The target was the bacterial ferric uptake regulation protein.

Target sequence: MIPKVRPKSERKKVLELYLAKKHLKSTKQRDIIFDEFFNHPGQHITVEELYEKVKKQYPKIGYATIYRTLKLFKECGLAFERNFGDGKTRYEPVKFEGEHHDHMICVGCGRIIEFENQRIEYYSREVARLNGFEVLNHKLELYGYCGSCREKKKEGANNL

Starting minibinder sequence: NNKPDSDIVLERVRIIENPQGITLIIQRKFYKDKTVLLTVTIIDKNGKTIEGSYDMTLEEYEQ

Every structure and binding outcome described here was predicted by computation, and none was measured.

In the first step, when the binder was edited from E to M at position 11 and E to L at position 62, predicted binding stayed about the same. On the binder's first strand, E11 had formed a salt bridge with target R111, touched I113 and hydrogen-bonded backbone to backbone with E114, whereas M11 found no lasting partner. In the binder's helix, L62 traded contacts with target K4 for one with P3. The starting design remained the running best.

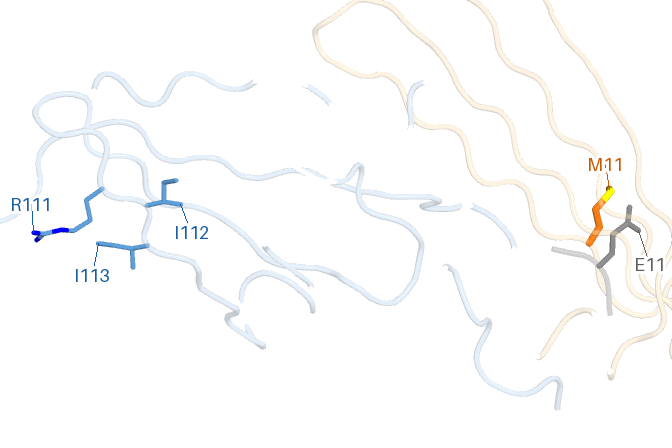
E to M at binder position 11 is shown near target R111, I112 and I113, with the old side chain gray, the new one orange and target residues blue. Dashes in these pictures mark polar contacts in a single prediction; the discussion ignores those that don't recur across predictions.

With R to K at position 12 and E to V at position 62, the modelled binder held the target less firmly. On the first strand, K12 still lay against target E114 but lacked the salt bridge made by arginine. V62, like the leucine before it, exchanged target K4 for P3. Either edit could have been responsible, and both were dropped.

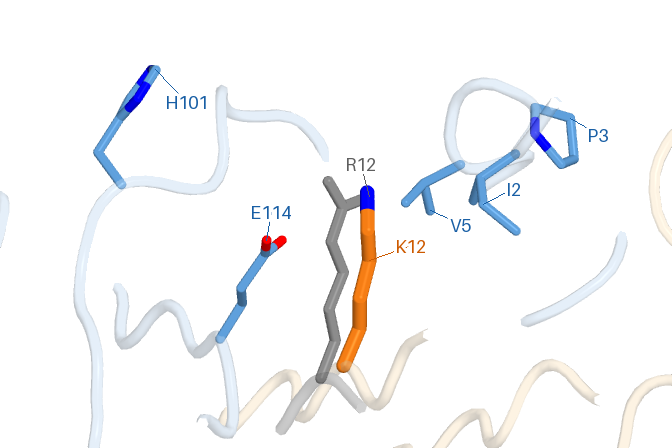
R to K at binder position 12 is shown with target I2, P3, V5, H101 and E114.

The next step, V to F at position 9 with R to Y at position 14, was expected to leave binding essentially as it was. Binder F9 reached target P3, where valine had only grazed M1. Binder Y14 gave up arginine's salt bridges to target E10 and E116, but stayed against F96 and hydrogen-bonded to Q118 and the K95 backbone. New contacts may have offset the lost charge pairs. Neither edit was kept.

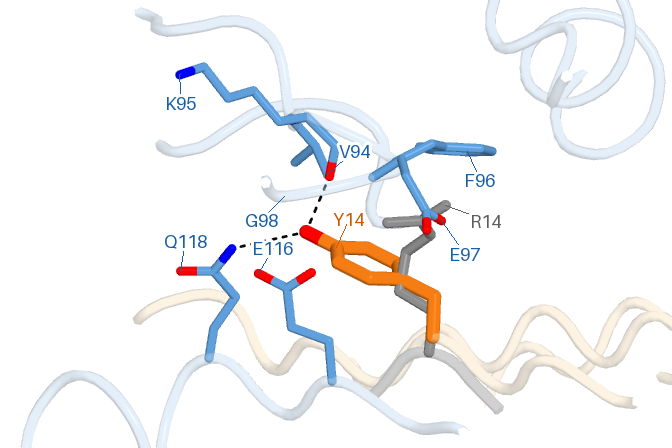
R to Y at binder position 14 is shown with target K95, F96, E116, Q118 and nearby residues.

Once Q to D at position 20 and I to T at position 42 were introduced, the predicted interaction persisted at similar strength, although the binder shifted on the target. Its loop residue Q20 had rested on target K74 and F80; D20 paired with K22 but approached the like charge of E75. On the third strand, the smaller, polar T42 touched target L17 and K21 instead of V14 and L17. The running best was unchanged.

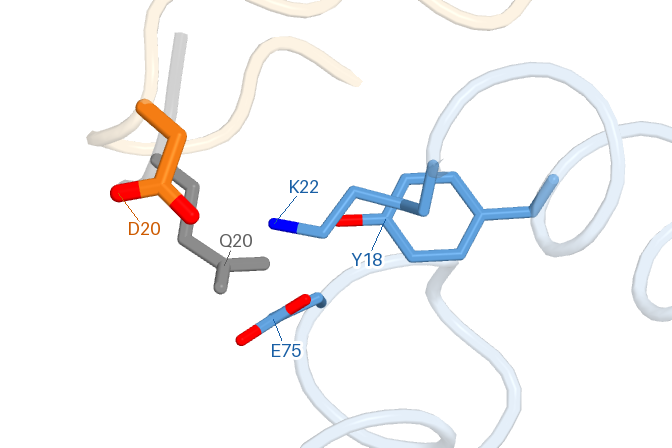
Q to D at binder position 20 is shown with target Y18, K22 and E75, the old binder superposed on the new placement.

When V to H at position 13 was applied, predicted binding hardly changed. Binder H13 added a contact with target I113 and preserved valine's backbone hydrogen bonds to E114 and E116. Such bonds do not involve the side chain, which may explain the tolerance. The edit was not retained.

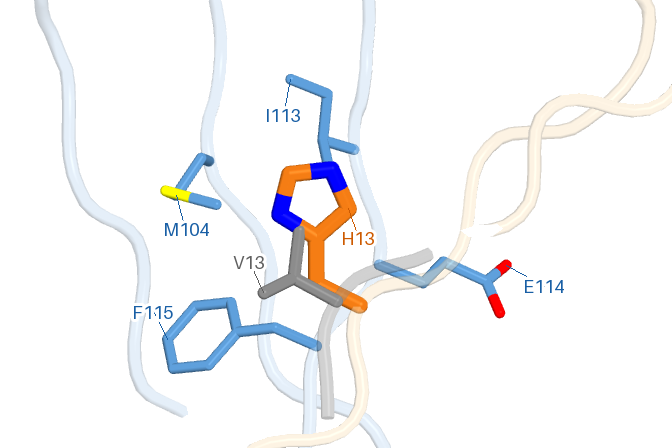
V to H at binder position 13 is shown with target M104, I113, E114 and F115.

With Q to M at position 63, the binder was predicted to hold the target about as firmly. Its terminal glutamine had only brushed target R6, and methionine made no stable contact, so little seemed to be at stake. The starting design stood.

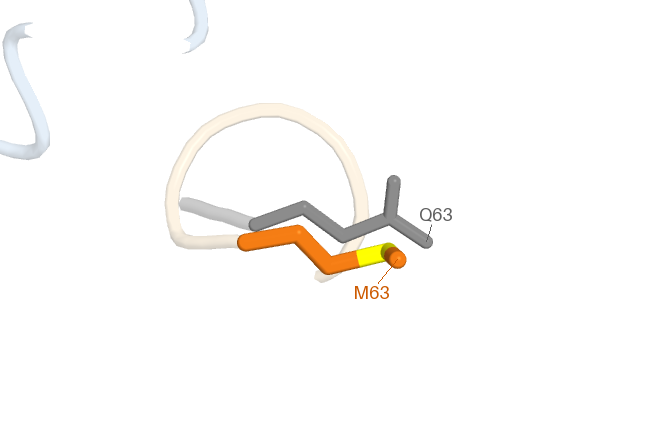
Q to M at binder position 63 is shown, with no target residue close enough to draw.

K to R at position 34 together with I to V at position 50 was expected to leave binding much the same. Binder R34 largely withdrew from target M1, which lysine had touched. On the fourth strand, the shorter V50 lost target Y18 but kept L17 and K21, suggesting some room for a smaller hydrophobic residue. Neither edit was carried forward.

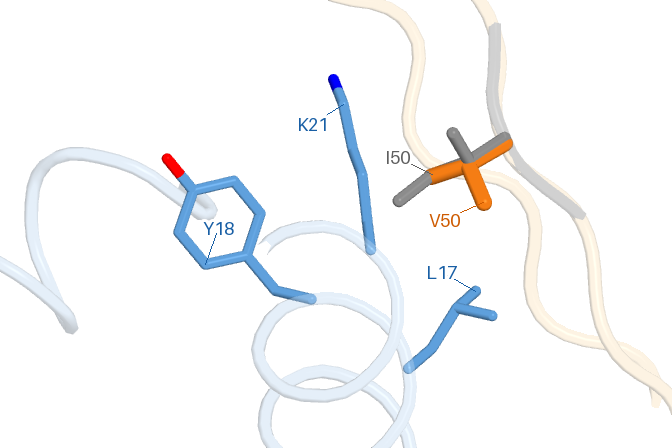
I to V at binder position 50 is shown with target L17, Y18 and K21.

Once R to E at position 12 and R to T at position 28 were introduced, the predicted interaction strengthened greatly. Binder position 12 switched its salt bridge from target E114 to R6, at the price of sitting near the like charge of E114. On the second strand, R28 had formed a salt bridge with target E10, which T28 scarcely reached. Binder R14 also came against target R6, and binder Y61 against P7. This step alone could not apportion the gain. The design became the running best, carrying both edits.

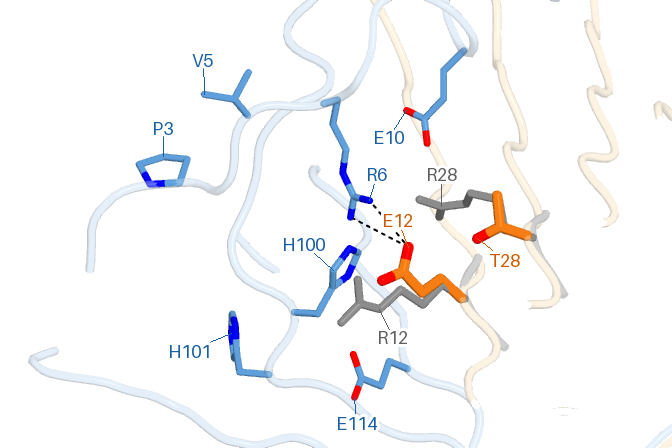
R to E at binder position 12 and R to T at position 28 are shown with target R6, E10, E114 and nearby residues.

When E to N at position 12 and E to V at position 17 were applied, the predicted hold on the target weakened. Binder N12 touched target V5 in place of the salt bridge to R6. Binder V17 still met target R119, and its backbone bonded to Q118, but it could not pair with the arginine's charge. Removing these acidic groups plausibly cost binding, although their effects were not separated. Both edits were discarded.

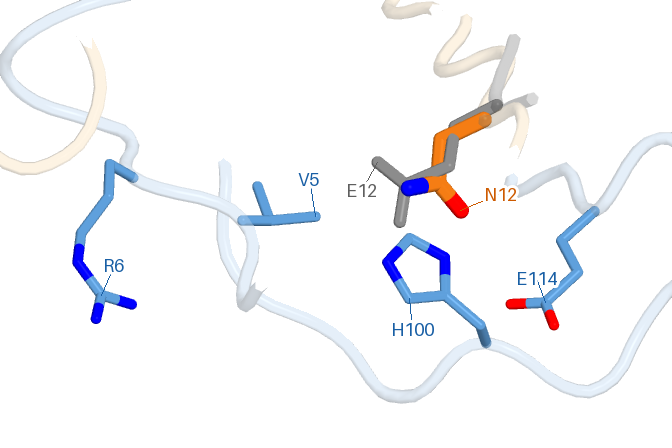
E to N at binder position 12 is shown with target V5, R6, H100 and E114.

With N to L at position 18 and E to N at position 62, the modelled binder held the target less firmly. Binder L18, at the end of the first strand, added target G77 to the existing V94 contact, while position 62 remained marginal to target P7. Elsewhere, binder L24, I26 and I42 lost target V14, F96 and C76, respectively, hinting at looser hydrophobic packing. The running best stayed in place.

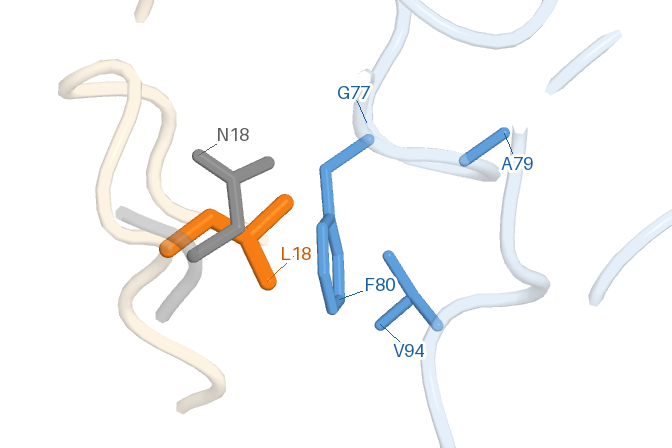
N to L at binder position 18 is shown with target G77, A79, F80 and V94.

E to R at position 12, a reversion, was expected to leave binding roughly as it was. Binder R12 exchanged the salt bridge with target R6 for one with E114, touched V5 and hydrogen-bonded to the P3 backbone. Either charge could thus find a partner. Because this variant differed from the start only by T28, the earlier large gain was probably due mainly to that edit, though the contacts did not explain why. E12 was retained.

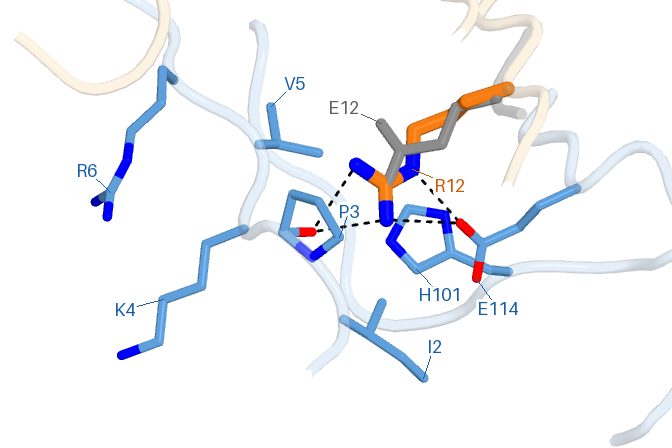
E to R at binder position 12 is shown with target P3, V5, R6, E114 and nearby residues.

Once I to F at position 42 and I to K at position 50 were introduced, the predicted interaction weakened. Binder F42 kept target C76 and reached Y18 but left V14 and L17. Binder K50 retained only L17, losing Y18 and K21. A bulky ring and a positive charge may have fitted poorly on this largely hydrophobic helix face bordered by lysine. Both isoleucines were kept.

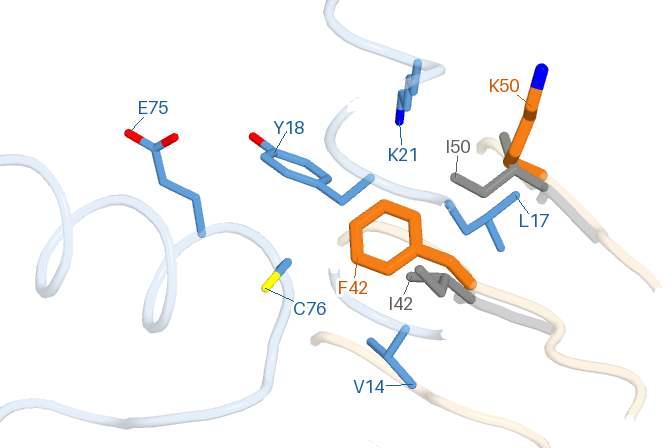
I to F at binder position 42 and I to K at position 50 are shown with target V14, L17, Y18, K21, E75 and C76.

When K to Y at position 29 was applied, predicted binding declined. On the binder's second strand, K29 had lain near the like charge of target R111, and Y29 had no consistent target contact. Removing an apparent repulsion might have been expected to help, so the contacts did not account for the result. The edit was dropped.

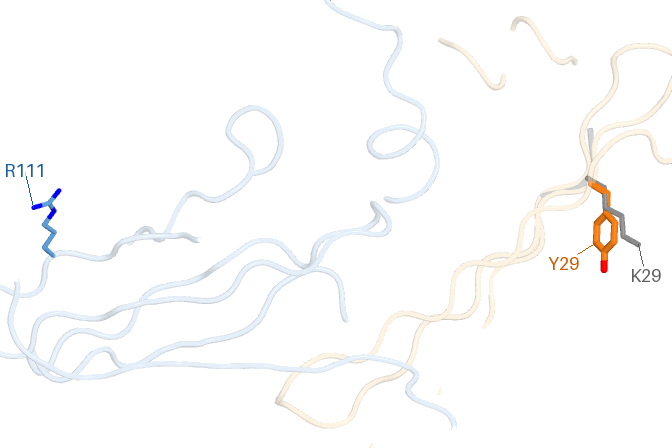
K to Y at binder position 29 is shown with target R111.

With N to E at position 18, the binder was predicted to hold the target less firmly. Binder E18 touched target V94 as asparagine had, but binder I22, I26 and I42 lost target E75, F96 and C76, respectively. As in the leucine variant, a larger side chain here may have unsettled the surrounding packing. N18 was kept.

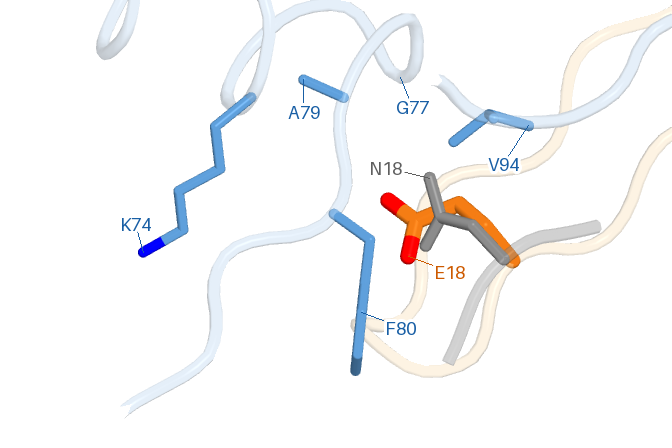
N to E at binder position 18 is shown with target K74, G77, A79, F80 and V94.

L to Y at position 24 with K to Q at position 29 was expected to weaken binding sharply. On the second strand, Y24 kept leucine's contacts with target V14, G77 and F96 and added hydrogen bonds to the C76 and G77 backbone. However, binder I22 lost target E75 and binder I42 lost C76, suggesting that the ring crowded the site. Binder Q29 was almost out of reach of target R111, but since replacing K29 had already been unfavorable, tyrosine could not be blamed alone. Neither edit was retained.

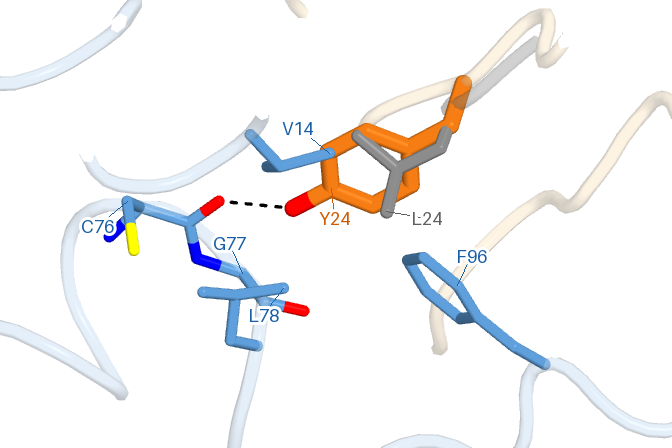
L to Y at binder position 24 is shown with target V14, C76, G77, L78 and F96.

Once E to Q at position 11 and E to S at position 62 were introduced, the predicted interaction strengthened. Binder Q11 lost the salt bridge to target R111 but, unlike the earlier methionine, preserved the I113 contact and the backbone bond to E114. Binder S62 remained peripheral to target P7, while its neighbor Y61 gained a hydrogen bond to target R6. That bond may have helped, but neither edit was tested alone. Both entered the running best.

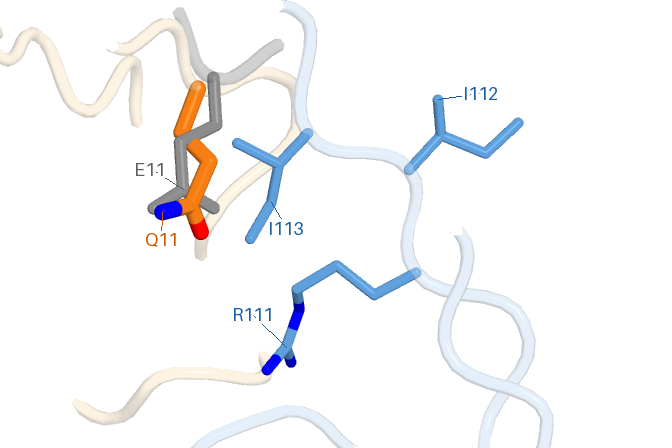
E to Q at binder position 11 is shown with target R111, I112 and I113.

When L to Y at position 10 was applied, predicted binding improved. Binder L10 had lain against target E114, whereas Y10 rested on I2, near the target's N terminus. Binder Q11 lost its contacts with target I113 and E114, and binder E12 no longer sat near the like charge of E114. The aromatic contact and the relieved repulsion may together have outweighed the losses. The edit was kept.

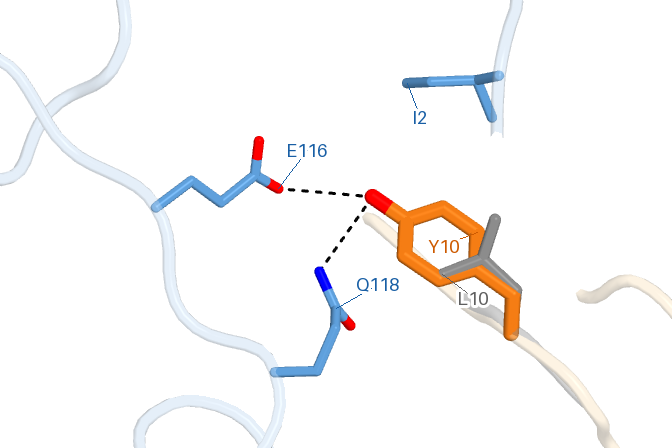
L to Y at binder position 10 is shown with target I2, E116 and Q118, the old binder superposed on the new placement.

This design was the best overall, carrying Y10, Q11, E12, T28 and S62. It was predicted to bind far better than the start, with a confidently modelled interface.

Final sequence: NNKPDSDIVYQEVRIIENPQGITLIIQTKFYKDKTVLLTVTIIDKNGKTIEGSYDMTLEEYSQ

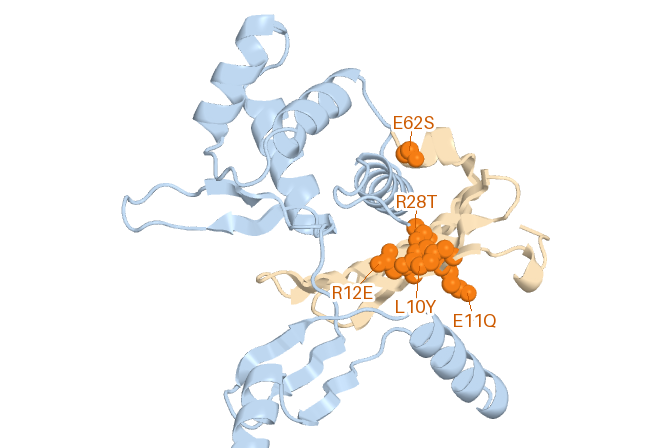
The final complex is shown with the target pale blue, the binder pale orange and side chains that differ from the start as orange spheres.

Overall, the predictions favored a binder sheet presenting aliphatic side chains at positions 16, 22, 24, 26, 38, 40, 42 and 50 to the target surface around V14, L17, Y18, G77 and F96. Around this core, binder Y10 covered target I2, binder P19 and Q20 met target F80, binder R14 paired with target E10, and binder Y61 engaged target P7, S9 and E10. The predictions also favored threonine over arginine at binder position 28, either E or R at 12, and the neutral polar pair Q11 and S62. They argued against replacing binder N18 or K29 and, from paired edits only, against aromatic rings at 24 or 42, lysine at 50 and removing the charges at 12 and 17. An added hydrogen bond or salt bridge was not enough to improve predicted binding, and designs that disturbed the hydrophobic core tended to fare worse.